Researcher: The surface this nanobody covers on an ArsR family transcriptional regulator combines a helical stretch, a loop and neighbouring strands, with acidic side chains among hydrophobic ones.

Target: MHKIEIVKKDGKKVTYDLTPSAKVAFEAEFKTGWRKRLGELQMESDLWWFAWRLEKDAGKTDLAFGDEYINQYSDVDLVYDSKNG

Starting nanobody: QVQLVESGGGLVQAGGSLRLSCAASGSIFSRHNMGWYRQAPGKQRDFLAVINLWWYTKYADSVKGRFTISRDNAKNTAYLQMNSLKVEDTAVYYCAAIRFGRVEPDYWGQGTQVTVSS

Numbering runs sequentially along each chain, without an antibody scheme. What kind of evidence do we have?

Modeller: Every structure and outcome here is computed, and none has been tested experimentally.

Researcher: Take L53A in the nanobody's CDR2. Leu53 lies against the target's Leu78, Val79 and Tyr80, and its backbone hydrogen-bonds to His2.

Modeller: Predicted binding is essentially unchanged, so the starting design stays. Of those partners, alanine keeps only Tyr80, which suggests that leucine's bulk is dispensable.

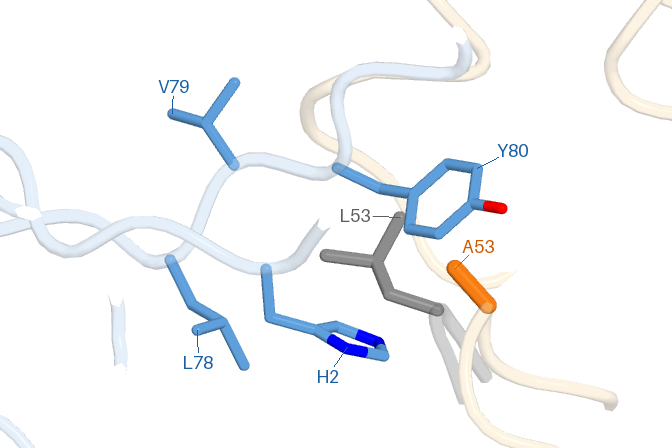
L53A beside the target's His2, Leu78, Val79 and Tyr80, with the old side chain gray, the new one orange and target residues blue. Here and below, any dashes link polar atoms that lie close in one sampled model; the text goes by what most predictions agree on, which may be fewer bonds.

Researcher: What about R99Y/F100T in CDR3? Arg99 forms salt bridges with the target's Asp75 and Asp77, while Phe100 touches Leu38, Gln42, Met43 and Leu47.

Modeller: That is a large predicted loss, with no reliable placement of the nanobody. Removing the charge, the hydrophobic ring or both could be responsible.

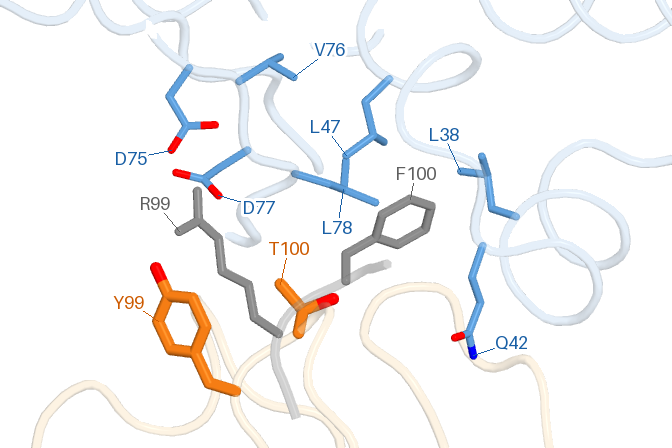
R99Y/F100T near the target's Leu38, Leu47, Asp75 and Asp77.

Researcher: And Y56F in CDR2? Tyr56 rests on the target's Lys36, Gly39 and Glu40, hydrogen-bonding to the last.

Modeller: This mutant outperforms the start in silico and becomes the best design so far. The ring stays on Gly39 and Glu40, and the nanobody's Asn52 gains a hydrogen bond to the Gly39 backbone. The hydroxyl appears unnecessary.

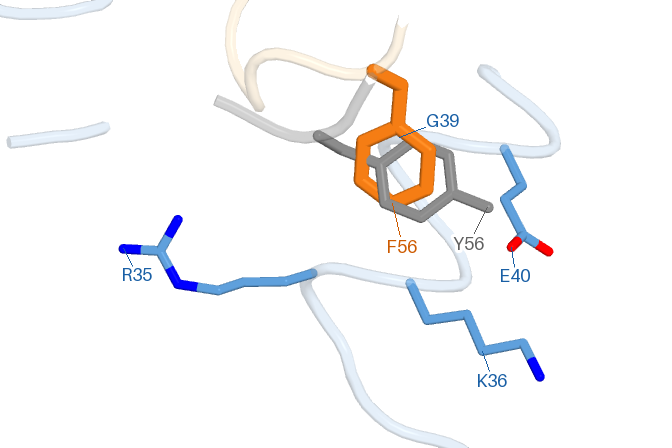
Y56F beside the target's Lys36, Gly39 and Glu40.

Researcher: In that design, CDR1's Arg31 pairs with the target's Glu5, touches Val79 and sits near the like-charged Lys13. What does R31T do?

Modeller: It is predicted to diminish binding sharply, and the bound arrangement becomes uncertain. Short, neutral threonine presumably cannot replace the salt bridge.

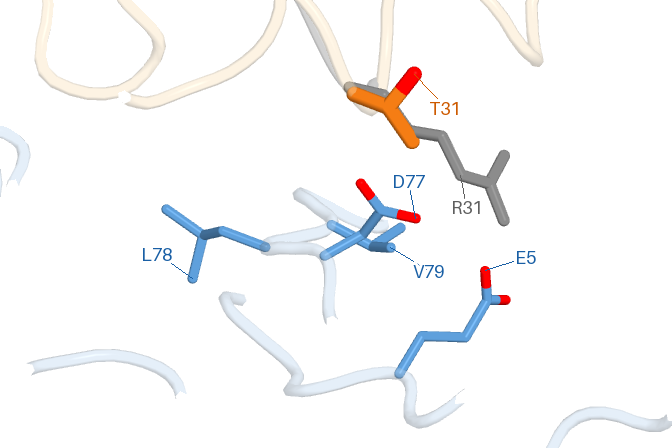
R31T near the target's Glu5, Asp77 and Val79.

Researcher: Does R31H, at the same arginine, behave differently?

Modeller: It too is a much poorer predicted binder. Histidine keeps the target's Val79 but loses Glu5, so reach and positive charge probably matter more than that packing.

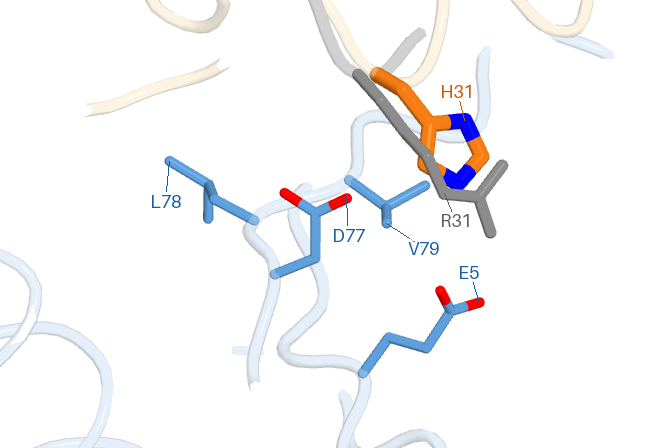
R31H near the target's Glu5, Asp77 and Val79.

Researcher: Next door is S30G. Ser30 makes a backbone-to-backbone hydrogen bond with the target's Tyr80.

Modeller: The predicted loss is large. That bond survives, but the nanobody's Leu53 loses the target's His2 and Leu78, and its Trp55 leaves Tyr80. Glycine's flexibility may unsettle the neighbouring loops.

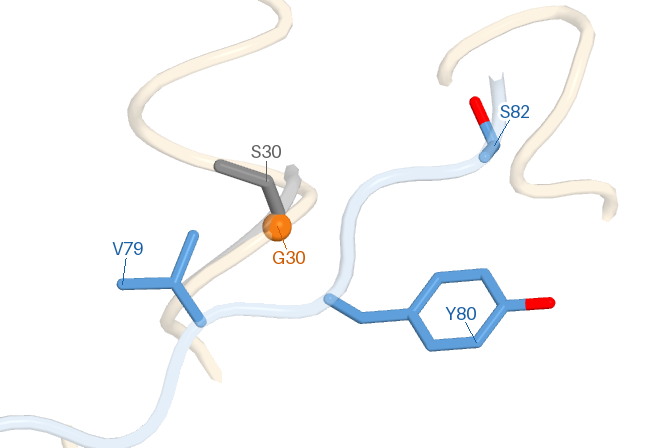
S30G beside the target's Val79, Tyr80 and Ser82.

Researcher: How does N52T/F56Y fare in CDR2? Asn52 bonds to the target's Gly39 backbone, and Phe56 covers Gly39 and Glu40.

Modeller: It is expected to be a stronger binder and is now the best design so far. Thr52 only grazes the target's Gln42, Tyr56 regains Lys36, and the nanobody's Trp54 gains backbone hydrogen bonding with Arg35. Since the net difference from the start is N52T alone, threonine seems helpful, perhaps by shaping the loop.

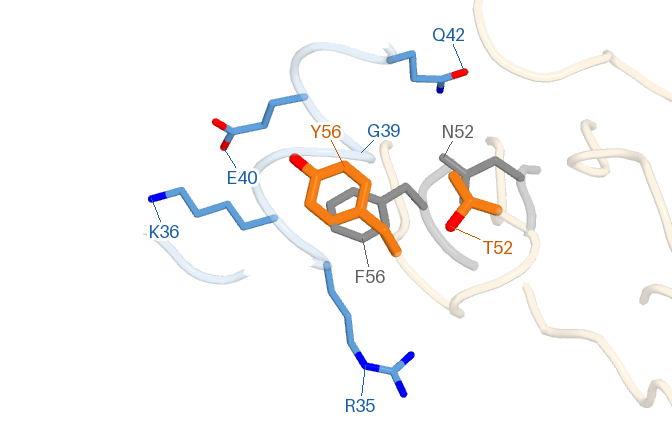
N52T/F56Y near the target's Lys36, Gly39, Glu40 and Gln42.

Researcher: Then W55D, where Trp55 lies against the target's His2 and Tyr80?

Modeller: It performs about equally in silico and is not carried forward. Aspartate merely brushes the target's Arg35, so the tryptophan's packing apparently contributes little.

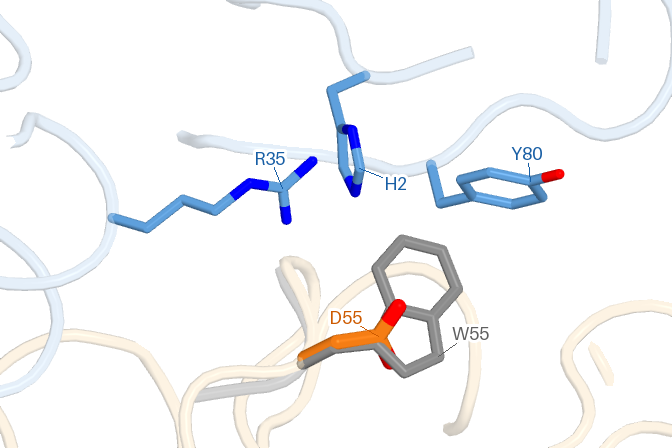
W55D near the target's His2, Arg35 and Tyr80.

Researcher: Consider L53F. Leu53 now contacts the target's Leu78 and retains its backbone bond to His2.

Modeller: This mutant underperforms badly in silico. Phenylalanine hardly reaches either residue, and the nanobody's Trp54 loses its hydrogen bonds to the target's Arg35. With alanine tolerated earlier, the ring is probably too bulky.

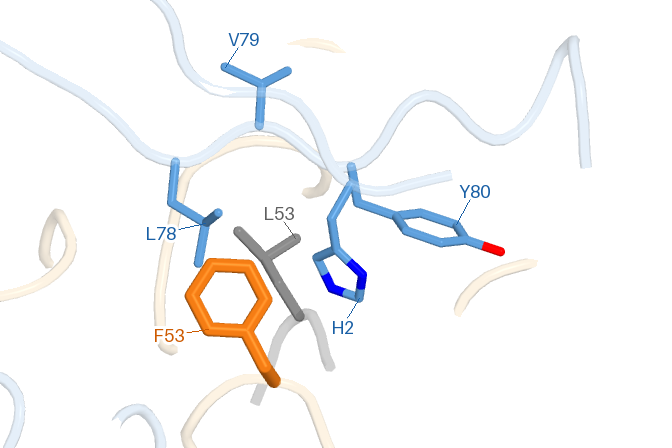
L53F beside the target's His2, Leu78, Val79 and Tyr80.

Researcher: What of R31A/Y56E? Arg31 here pairs with the target's Glu5 and Asp77, while Tyr56 covers Lys36, Gly39 and Glu40.

Modeller: It is expected to be a far weaker binder, with no dependable docking. Alanine cannot form salt bridges, and glutamate might repel the target's Glu40, but their effects cannot be separated.

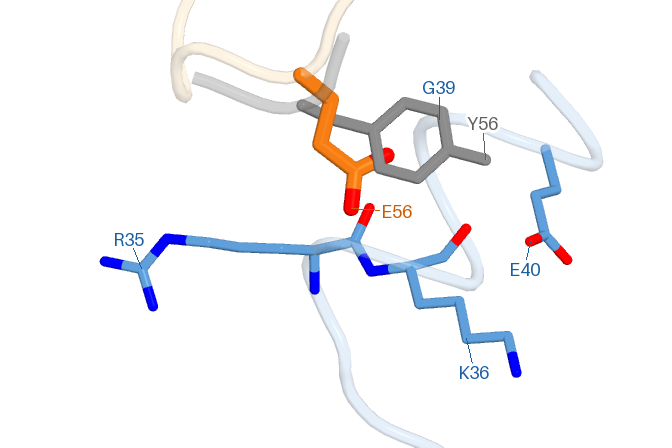
The Y56E replacement of R31A/Y56E, near the target's Lys36, Gly39 and Glu40.

Researcher: Suppose the same tyrosine changes alone, as Y56S?

Modeller: That brings a large predicted loss. Serine makes only a glancing contact with the target's Arg35, suggesting that a hydroxyl cannot substitute for a ring lying along the helix.

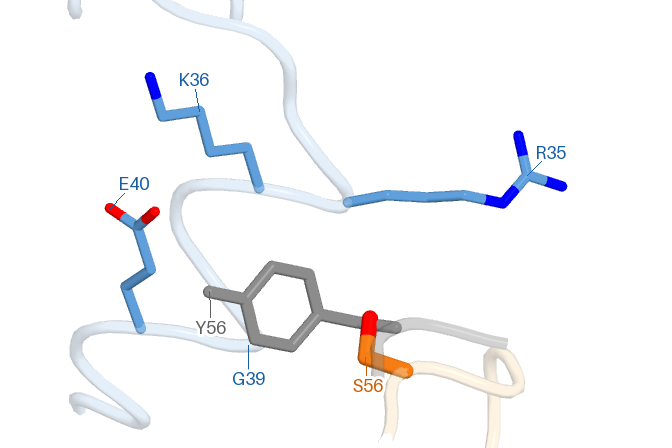
Y56S near the target's Arg35, Lys36, Gly39 and Glu40.

Researcher: In CDR3, how about F100M/G101Y? Phe100 touches the target's Leu38, Gln42, Met43 and Leu47, and the Gly101 backbone bonds to Gln42.

Modeller: The pair is predicted to diminish binding. Tyr101 adds packing on the target's Glu44 and Leu47 and hydrogen bonds to Asp75 and the Val76 backbone. However, Met100 misses Met43, and the nanobody's Asn33 loses its bond to Gln42. Those losses may outweigh the additions, though neither replacement is isolated.

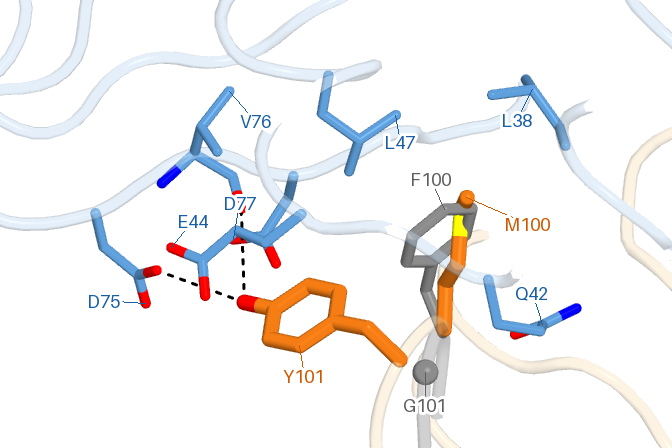
F100M/G101Y among the target's Leu38, Gln42, Glu44, Leu47 and Asp75.

Researcher: And T52I, given that Thr52 scarcely meets the target's Gln42?

Modeller: It is a poorer predicted binder. Isoleucine settles against the target's Gly39 and Gln42, but the nanobody's Leu53 and Trp54 lose their own backbones' bonds to His2 and Arg35. The extra bulk probably displaces CDR2.

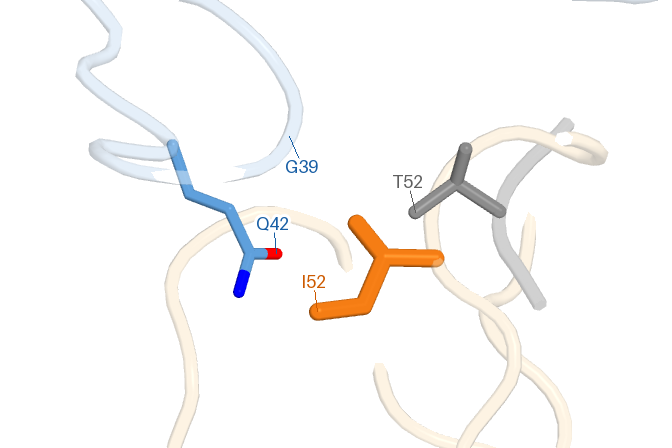
T52I beside the target's Gly39 and Gln42.

Researcher: What happens with G26S/F100L? Gly26 in CDR1 has no lasting target contact, and Phe100 sits among Leu38, Gln42, Met43 and Leu47.

Modeller: It underperforms in silico. Ser26 also makes no lasting contact, Leu100 loses the target's Leu38 and Met43, and the nanobody's Gly101 loses its bond to Gln42. Poorer filling of that patch is plausible, although an effect of Ser26 cannot be excluded.

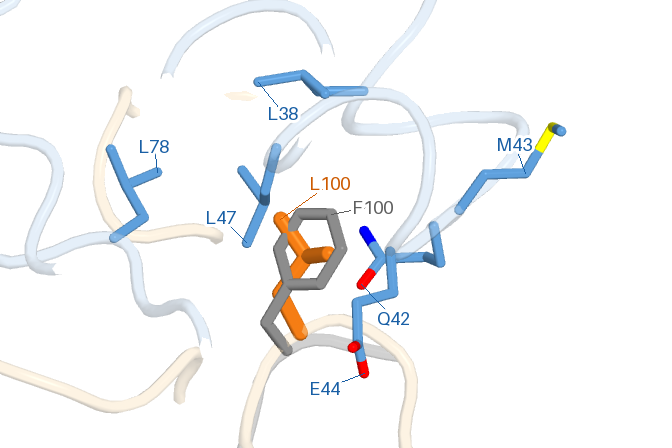
The F100L replacement of G26S/F100L, near the target's Leu38, Gln42, Met43 and Leu47.

Researcher: Y56G removes the side chain lying on the target's Lys36, Gly39 and Glu40. What follows?

Modeller: The mutant is expected to be a much weaker binder. Glycine holds no persistent contact, and the nanobody's Trp54 loses its bonds to the target's Arg35. As with serine, the missing ring is the likely cause.

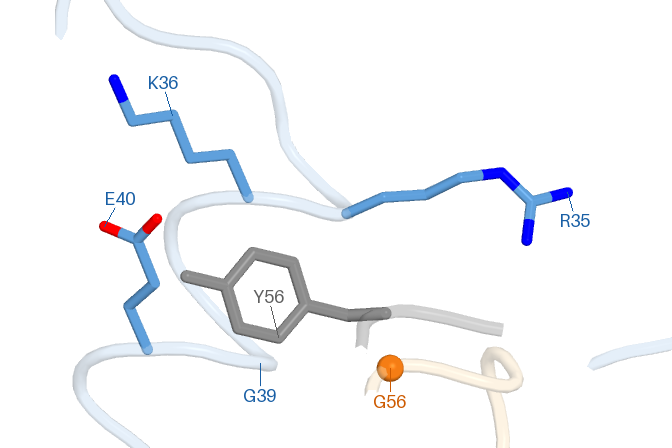
Y56G near the target's Lys36, Gly39 and Glu40.

Researcher: Now W54L. Trp54 touches the target's His2, Trp34, Arg35, Leu38, Gly39 and Leu78, with backbone hydrogen bonding to Arg35.

Modeller: It is predicted to boost binding and becomes the best design so far. Leucine keeps all those packing partners without the hydrogen bonds. The nanobody's Tyr56, Arg99 and Phe100 gain contacts with the target's Arg35, Val76 and Leu78 respectively, though its Arg31 loses Asp77. The smaller hydrophobic side chain may fit more comfortably between helix and strands.

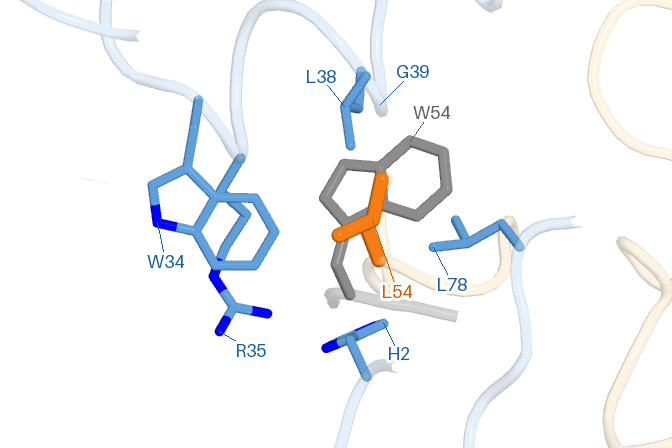
W54L among the target's His2, Trp34, Arg35, Leu38, Gly39 and Leu78.

Researcher: And N33I in CDR1, where Asn33 hydrogen-bonds to the target's Gln42?

Modeller: The result is a large predicted loss. Isoleucine only skims Gln42, and the nanobody's Leu54 loses the target's Leu78. That glutamine likely needs a polar partner.

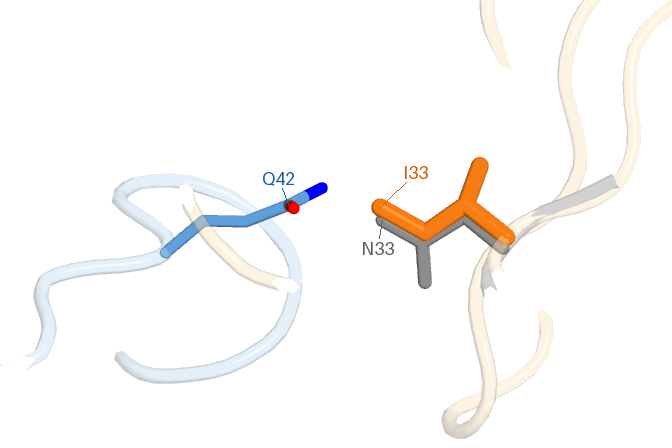
N33I beside the target's Gln42.

Researcher: Which design leads overall?

Modeller: N52T/W54L, a far better predicted binder than the start, with a confidently modelled interface.

Final nanobody: QVQLVESGGGLVQAGGSLRLSCAASGSIFSRHNMGWYRQAPGKQRDFLAVITLLWYTKYADSVKGRFTISRDNAKNTAYLQMNSLKVEDTAVYYCAAIRFGRVEPDYWGQGTQVTVSS

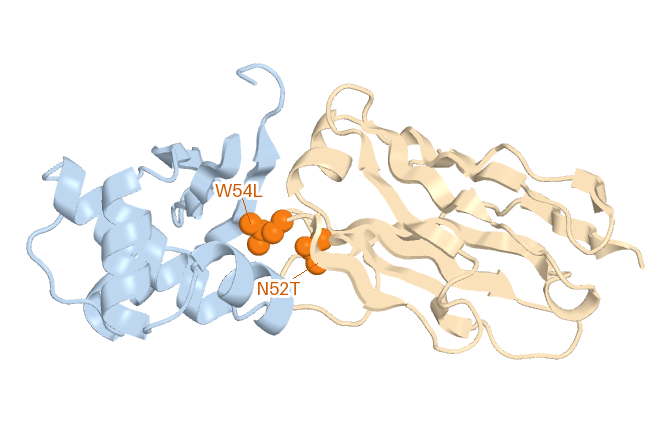
The final complex, with the target pale blue, the nanobody pale orange and side chains that differ from the start as orange spheres.

Researcher: So what does this target want from a binder?

Modeller: The predictions favor hydrophobic side chains on its Leu38 and Leu78 patch, with polar partners around them. On the nanobody, that means leucine at 54, an aromatic ring at 56 along the helix, Arg31 facing the target's Glu5, and Asn33 bonding to Gln42. Arg99, facing Asp75 and Asp77, and Phe100 also look worth keeping, though they change only in paired replacements.

Ser30 and a compact Thr52 seem to support the loops, while position 55 accepts even aspartate. The predictions argue against extra bulk at 52 or 53, glycine at 30, small residues at 56, a hydrophobic residue at 33 and losing the positive charge at 31.